User: How can a small helical binder grip a surface that mixes exposed hydrophobic side chains with charges of both signs? The target is the phage head-tail joining protein from Betaproteobacteria bacterium ADurb.Bin341.

Target sequence: MRAGRLNRRISIRKSTSSPDSYGGQIPTWSTFLNDAWAQVRPLSMREMWQADQVSSPIDTEFLLRYATGITPSMIVVYDGKEYNIHSVIDVGDKHTELRILASRRST

Starting minibinder, 78 residues: QQHGGRLSYRERYRRYHEQLFRIFYRYFRQRGASPAALQRLRRAFEAALRAVDAADGDDDDDFDDFFHLFYEALQAAS

Backbone model:
């Protein structure tokens, strides 16, 4: 994988819940990957999704070098925006690249 | 064991893209996408696979080619 394909910076954060003093849960975000090189490809399928009233569509794909431990409970931060991870795919099961399918969080 | 390369690579490439299609298909079906929308998704995926197969690529950039062609086919079908 060459730098010309991976030309954006992303970070991945994980959430850990801790109990509060009233039995509730307080999420704590920590960095899982910081400033990793990635290719970012928007999936502009708005017309199909509007006609079918699909909400929260998968709208972004991130391609990055293989790493272990990334899960759908984590989020991607890119260009000041947060993305919910739907799927993490080992490209060709080769342990060289990961493809993350994600949806932009509201606001 | 060790593989001589190209056939194993192409099989992994096809399996990856079939996995990708199943992820999109299941996702949209579960959220109520119409049969027509799912059919457009399937046709776009199949068109992109045919285009990559015809291009006779032999490098890791085939993933970018597929993704670009998939988008073009999907937009044309919508």
């Amino acid at each position: 994988m060459r730098a010309g394909r991976l030309n954006r910076r992303i970070s991945i954060r994980k959430s850990t819940s801790s109990p509060d003093s009233y039995g509730g849960q307080i999420p704590t975000w920590s960095t899982f990957l910081n400033d990793a090189w990635a290719q970012v490809r928007p999936l502009s399928m708005r017309e199909m999704w509007q006609a079918d009233q699909v909400s929260s569509p998968i709208d972004t794909e991130f391609l990055l070098r293989y790493a272990t431990g990334i899960t759908p409970s984590m989020i991607v931060v890119y260009d000041g925006k947060e993305y919910n991870i739907h799927s993490v795919i080992d490209v060709g099961d080769k342990h060289t690249e990961l493809r993350i399918l994600a949806s932009r969080r509201s606001t | 064991q060790q593989h001589g390369g190209r056939l194993s690579y192409r099989e992994r490439y096809r399996r990856y893209h079939e996995q990708l299609f199943r992820i999109f298909y299941r996702y949209f079906r579960q959220r109520g996408a119409s049969p027509a929308a799912l059919q457009r998704l399937r046709r776009a995926f199949e068109a992109a696979l045919r285009a990559v197969d015809a291009a006779d690529g032999d490098d890791d950039d085939d993933f970018d080619d597929f993704f670009h062609l998939f988008y073009e086919a999907l937009q044309a079908a919508s």

Advisor: It has to cover nonpolar patches on strands and loops while accommodating the charged groups beside them. All structures and binding effects here are computed, not measured in a laboratory. Each mutant is compared with the template, the best binder up to that point.

User: How does Gln19Lys/Asp61Tyr stack up against the starting template?

Advisor: Far ahead in predicted binding, so it becomes the template. On the binder's first helix, Gln19 only grazes target Ile89, whereas Lys19 forms a salt bridge with target Asp93. Binder loop position 61 has no stable contact before or after. The bridge is a plausible explanation, though neither mutation is tested alone.

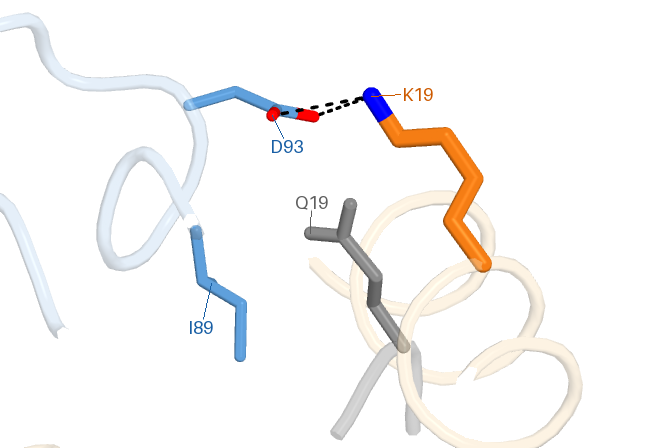
Gln19Lys near target Ile89 and Asp93, with the old side chain gray, the new one orange and target residues blue. Only one of the repeated predictions is pictured each time, with dashes for its possible hydrogen bonds; a bond that most other predictions lack is treated as absent in the text.

User: Is Ala37Leu beneficial, detrimental or neutral?

Advisor: Strongly detrimental in the prediction. Ala37, on the binder's second helix, has no lasting target contact, and the leucine mutant cannot be placed reliably on the target. There may be too little room for a larger side chain, but the contacts don't establish that.

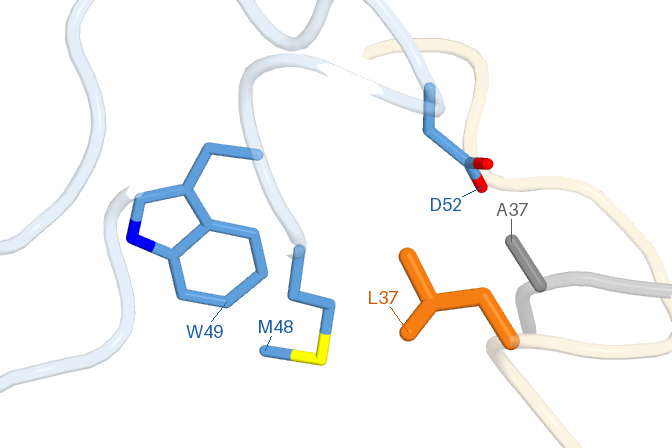
Ala37Leu with target Met48, Trp49 and Asp52.

User: Would Phe67Glu make binding worse or better?

Advisor: Much worse, as modelled. Phe67, on the binder's third helix, lies against target Arg99. Glutamate might seem a natural partner for arginine, yet no dependable binding arrangement emerges. The site probably needs the ring's broad nonpolar surface.

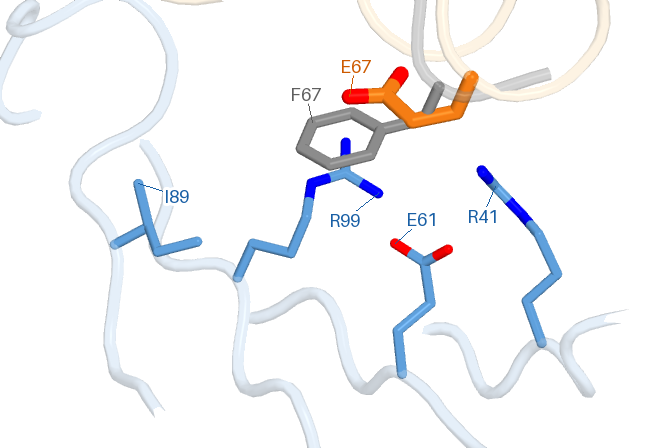
Phe67Glu amid target Arg41, Glu61, Ile89 and Arg99.

User: Where does Gln75Asn stand against the template?

Advisor: Roughly level in predicted binding, so it isn't adopted. Near the end of the binder's third helix, Gln75 makes no persistent contact, and the shorter amide only brushes target Ser44 and Met45.

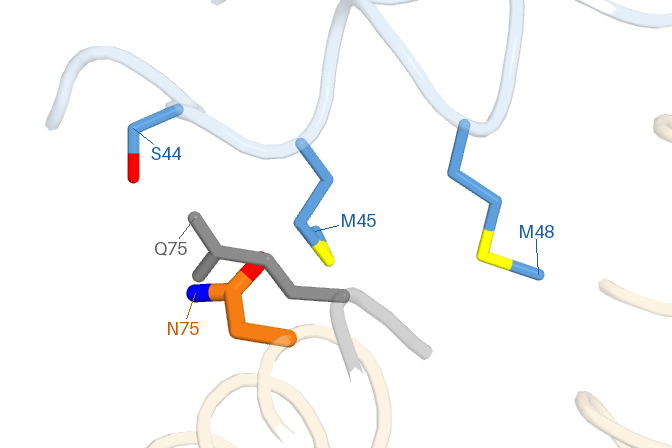
Gln75Asn beside target Ser44, Met45 and Met48.

User: Which label fits Lys19Arg: beneficial, detrimental or neutral?

Advisor: Detrimental, by prediction. Both side chains form a salt bridge with target Asp93, so the contacts don't explain the drop. Keeping a charge does not make two residues interchangeable.

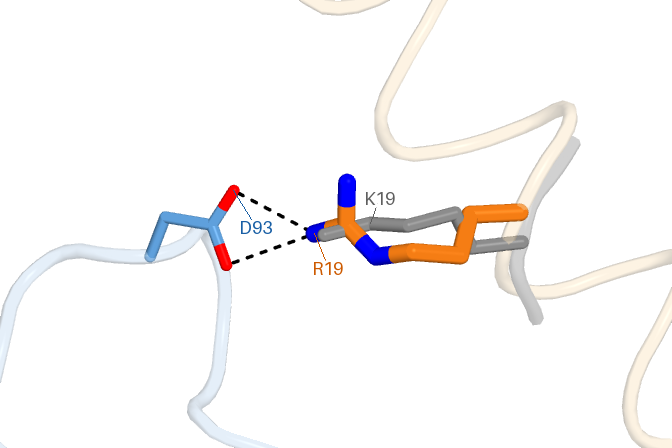
Lys19Arg and target Asp93.

User: Would Pro35Glu/Phe67Glu weaken or strengthen binding?

Advisor: It is expected to weaken it greatly, and the mutant's placement is uncertain. Pro35, on the binder's second helix, has no regular partner on the target. Phe67Glu again removes the ring from target Arg99 and is damaging alone, so this says little about position 35.

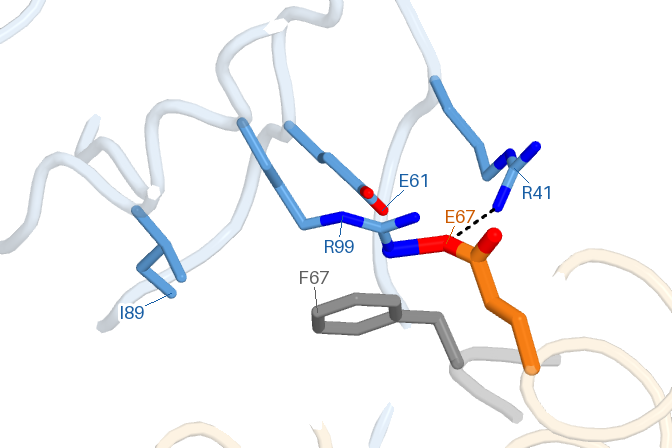
Phe67Glu from the double mutant, with target Arg41, Glu61, Ile89 and Arg99.

User: How does Asp62Thr compare with the template?

Advisor: Far behind in the calculations, with no trustworthy model of the complex. Asp62, in the loop before the binder's third helix, makes only glancing contact with target Met1, too little to explain the loss. Aspartate often stabilizes the start of a helix, so its role could be structural.

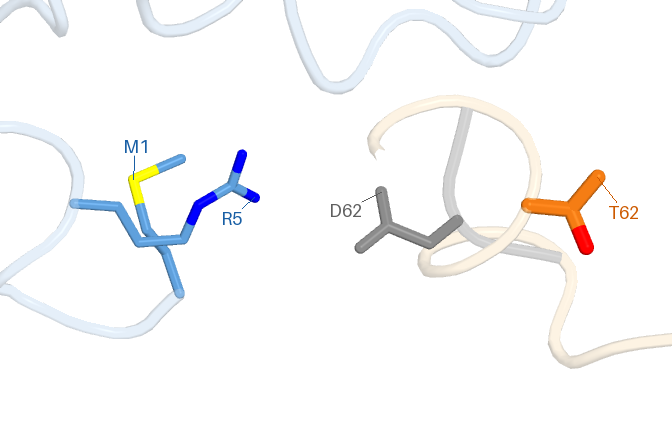
Asp62Thr near target Met1 and Arg5.

User: How would you label Tyr13His/Arg31Val/Asp64Arg/Leu74Met?

Advisor: Strongly detrimental to predicted binding. On the binder's first helix, His13 loses tyrosine's faint contact with target Gly92 and Lys94, while Val31 settles against target Trp49 and Val54. On the third, Met74 adds packing with target Met45 and Met48.

Binder Asp64 forms salt bridges with target Arg5, Arg41 and Arg99. Arginine there pairs with target Glu97 instead, but puts positive charge beside target Arg5. That reversal is the likeliest culprit, although it isn't isolated.

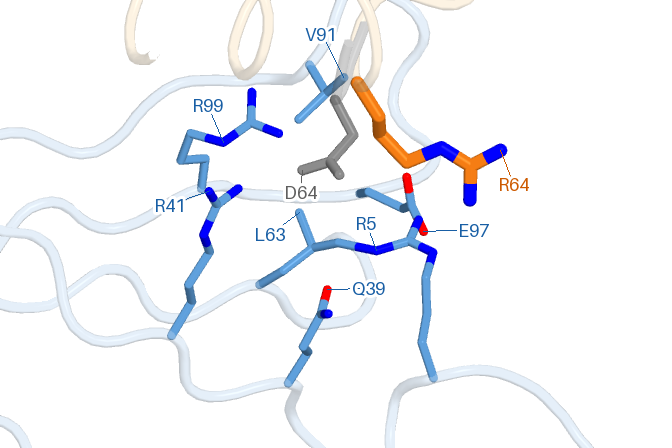
Asp64Arg among target Arg5, Arg41, Leu63, Glu97 and Arg99.

User: Would the binder do worse or better with Ala33Asn/Phe67Glu?

Advisor: Much worse, the prediction says, and again its position on the target is unresolved. Ala33, in a binder loop, has no consistent contact. Losing Phe67's packing on target Arg99 could account for the whole result, leaving the effect of Asn33 unknown.

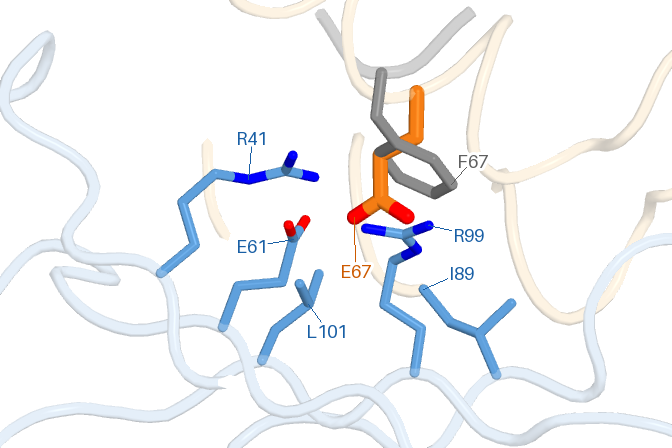
Phe67Glu, with the mutant laid onto the earlier design's pose, near target Arg41, Glu61, Ile89 and Arg99.

User: How does Leu20Val measure up?

Advisor: Behind the template in modelled binding. Leu20, on the binder's first helix, rests on target Ile89, which the shorter valine scarcely reaches. Binder Tyr16 also leaves that isoleucine, while gaining hydrogen bonds to the target backbone. Covering this hydrophobic strand residue seems to take leucine's length.

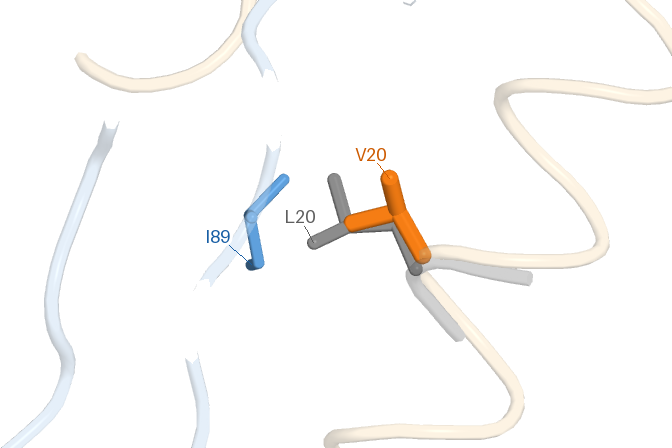
Leu20Val and target Ile89.

User: Is Tyr27Ile/Arg31Gln/Leu74Phe/Gln75Asn beneficial, detrimental or neutral?

Advisor: Beneficial in the prediction, making it the new template. Binder Ile27 keeps tyrosine's packing on target Ile58 and His86, but loses Pro57 and a backbone hydrogen bond. Where binder Arg31 only skims a target loop, Gln31 nestles against its Val54 and Pro57 and hydrogen-bonds to the backbone of its Ser56.

Binder Phe74 covers target Met45 and Met48, where leucine hardly reaches Met45, and binder Asn75 hydrogen-bonds to the backbone of target Ser44. Aromatic rings suit flexible methionines, and amides suit exposed backbone. No mutation can be credited individually, and Gln75Asn alone is about neutral on the earlier template.

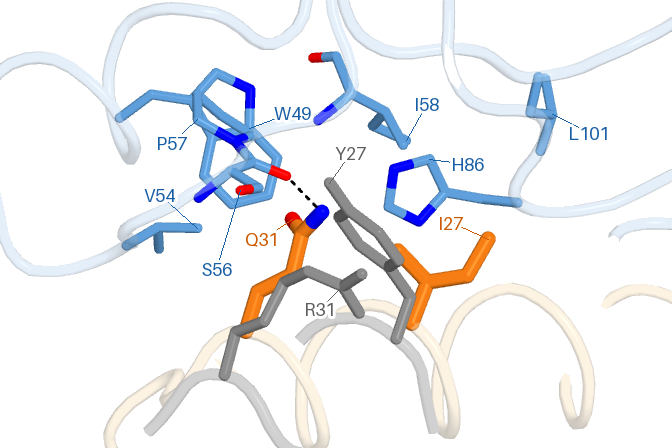
Tyr27Ile/Arg31Gln with target Trp49, Val54, Ser56, Pro57, Ile58 and His86.

User: Would Tyr71His hurt or help?

Advisor: It is predicted to hurt badly. Tyr71, on the binder's third helix, lies against target Leu43, Met45 and Glu61 and hydrogen-bonds to that glutamate. Histidine keeps only the Leu43 contact, apparently being too short to span both the hydrophobic patch and the acid.

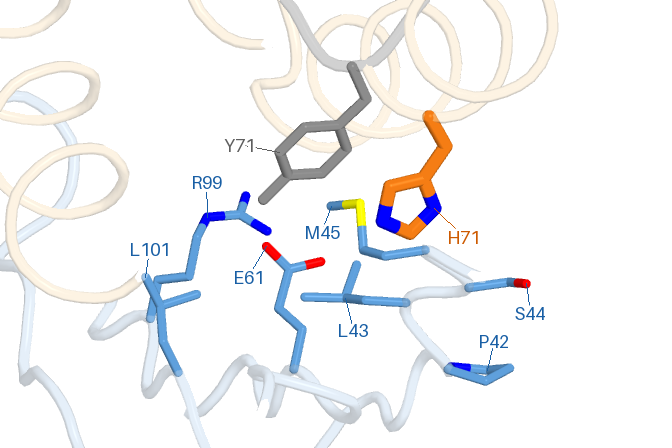
Tyr71His with target Leu43, Met45 and Glu61.

User: How does Tyr16Ile/Tyr71Thr fare against the template?

Advisor: Far behind, as computed. On the binder's first helix, Ile16 still meets target Val91 and Gly92 but cannot make tyrosine's hydrogen bond to the Gly92 backbone. Binder Thr71 loses target Leu43 and Glu61 and merely grazes Ser44 and Met45. Either change could contribute, and the histidine result also suggests that position 71 needs reach.

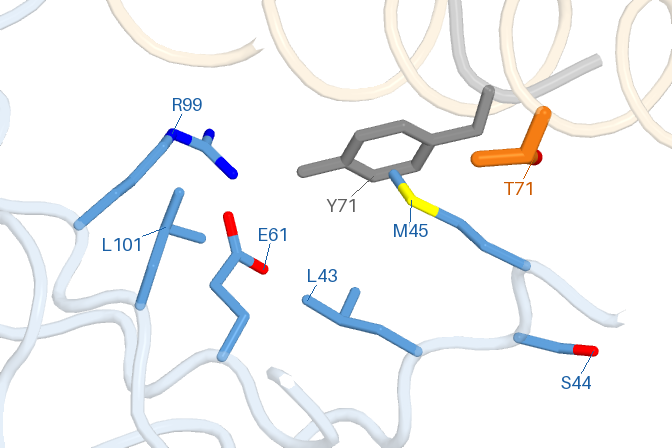
Tyr71Thr near target Leu43, Ser44, Met45 and Glu61.

User: Does His68Asp count as beneficial, detrimental or neutral?

Advisor: Beneficial for predicted binding, and it joins the template. On the binder's third helix, histidine's hydrogen bond to target Arg41 becomes a salt bridge. Binder Asp64 gives up that arginine but keeps target Arg99. Giving each arginine its own acidic partner probably matches this basic patch better.

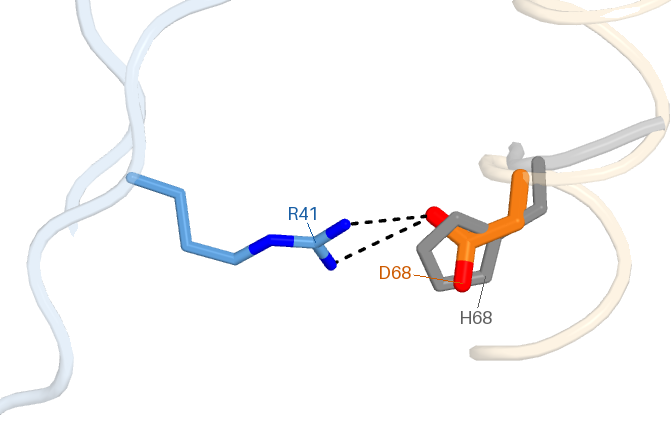
His68Asp and target Arg41.

User: Would Asp64Asn/Phe67Val leave binding worse or better?

Advisor: Much worse in the model, which finds no convincing way to seat the binder. Asparagine removes the charge that pairs binder Asp64 with target Arg99. Valine replaces the binder ring lying across target Ile89, Val91 and Arg99 with far less surface. Both losses could matter, and they can't be separated here.

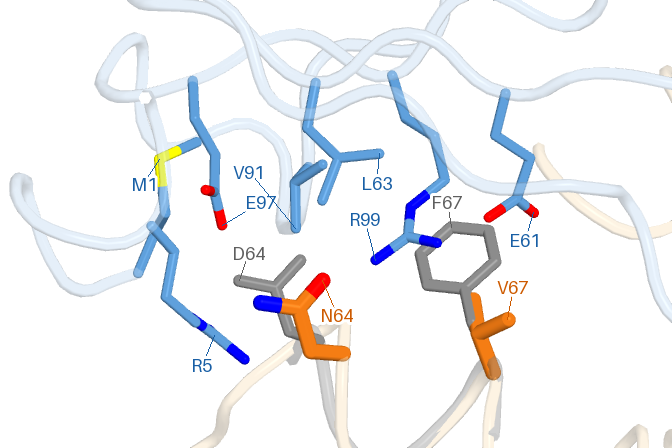
Asp64Asn/Phe67Val, with the mutant laid onto the earlier design's pose, near target Arg5, Val91, Glu97 and Arg99.

User: How does Tyr16Ser/Phe63Tyr stack up?

Advisor: Far behind the template in expected binding. Binder Ser16 keeps the hydrogen bond to the target's Gly92 backbone but loses tyrosine's packing along Val91, Gly92 and Asp93. At the start of the binder's third helix, Tyr63 meets target Val91 and Gly92, where phenylalanine meets Gly92 and Lys94. Together with the isoleucine mutant, this hints that position 16 needs both bulk and a hydrogen bond, though neither test isolates it.

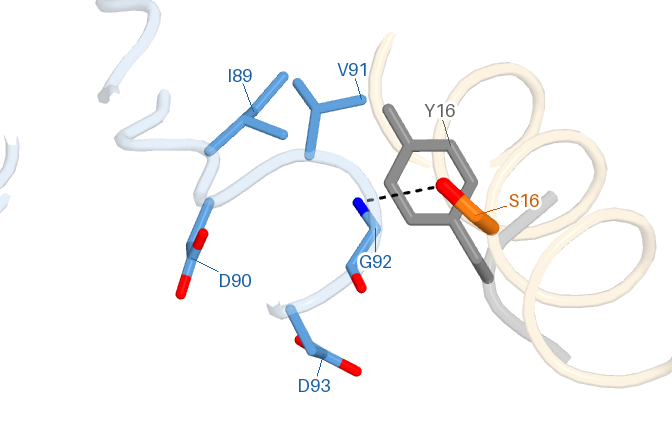
Tyr16Ser along target Ile89, Asp90, Val91, Gly92 and Asp93.

User: What label does Phe74Tyr get?

Advisor: Strongly detrimental, according to the prediction. The added hydroxyl hydrogen-bonds to target Asp52, but the ring leaves target Met45, keeping only Met48, and the binder shifts. Binder Phe28 also loses target Met45, and binder Asn75 loses its bond to target Ser44. The new hydrogen bond seems to come at the cost of hydrophobic fit.

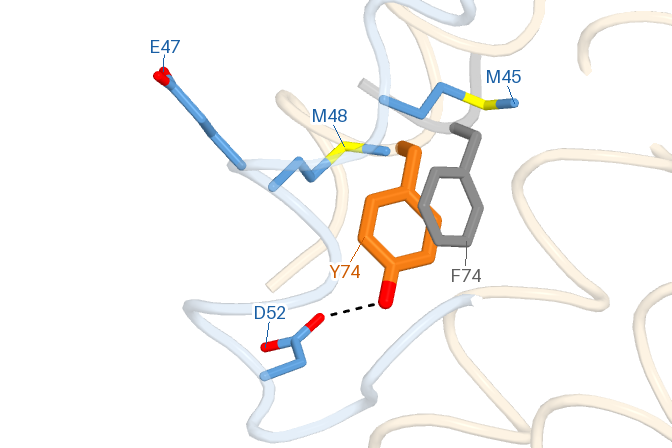
Phe74Tyr with target Met45, Glu47, Met48 and Asp52.

User: With Asp68 in the template, would Tyr71His be worse or better?

Advisor: Much worse again in predicted binding. Histidine still holds only target Leu43, giving up Met45 and the hydrogen bond to Glu61. As before, binder Phe67 slips off target Ile89, suggesting that the tyrosine also supports neighboring contacts.

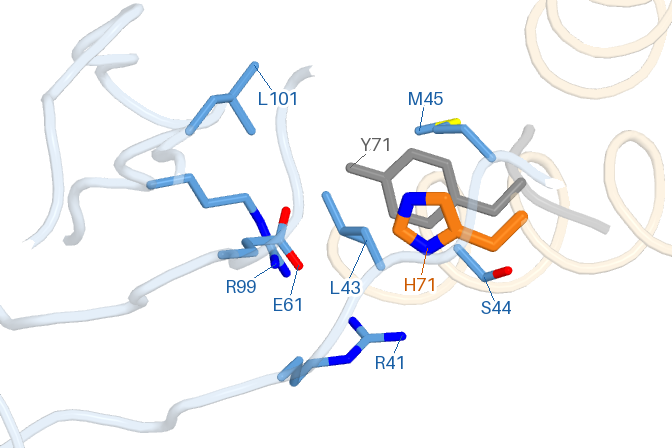
Tyr71His among target Arg41, Leu43, Met45 and Glu61.

User: Where does Lys19Glu/Ile23Val/Phe28Tyr/Arg40Lys land relative to the template?

Advisor: Far behind in the prediction, with the binder displaced. On its first helix, Glu19 loses the salt bridge to target Asp93, Val23 moves from target Ile89 to Ile58, and Tyr28 keeps target Trp49 but trades Met45 for Val54 and Pro57. Position 40, on the second helix, has no stable contact either way. Binder Tyr16 also loses target Val91 and Gly92. Reversing the charge facing an aspartate is a plausible cause, but the other mutations may contribute.

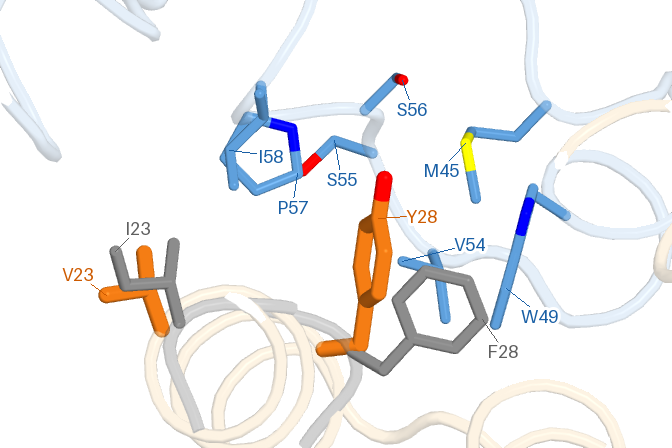
Phe28Tyr/Ile23Val, with the old binder laid onto the new pose, near target Met45, Trp49, Val54, Pro57 and Ile58.

User: Which design is best overall?

Advisor: The one carrying Gln19Lys/Tyr27Ile/Arg31Gln/Asp61Tyr/His68Asp/Leu74Phe/Gln75Asn. Its predicted binding is far better than the starting design's, and its interface is modelled with confidence.

Final sequence: QQHGGRLSYRERYRRYHEKLFRIFYRIFRQQGASPAALQRLRRAFEAALRAVDAADGDDDYDFDDFFDLFYEAFNAAS

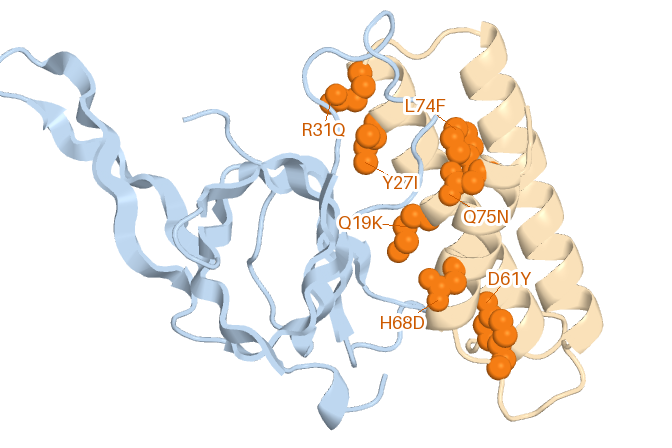
The whole final complex, with the target pale blue, the binder pale orange and side chains that differ from the start as orange spheres.

User: What does this target want from a binder?

Advisor: The predictions favor large hydrophobic side chains on the first and third helices, flanked by matched charges. Binder Phe67 covers target Ile89, Val91 and Arg99, and binder Leu20 also reaches Ile89. Binder Phe28 and Phe74 cover the target's Met45, Met48 and Trp49 patch. Tyrosines suit binder positions 16 and 71, combining packing with hydrogen bonds to the target's Gly92 backbone and Glu61, respectively.

For charges, they favor lysine at binder position 19 facing target Asp93, and aspartates at 64 and 68 facing target Arg99 and Arg41. Amides at binder positions 31 and 75 meet exposed target backbone, though their individual value is uncertain.

They argue against shortening binder residues 20 or 71, putting an acid at 67, adding a hydroxyl to Phe74, swapping Lys19 for arginine and, less certainly, reversing the paired charges. Binder Ala37 and Asp62 are also best kept, even though they make little contact with the target.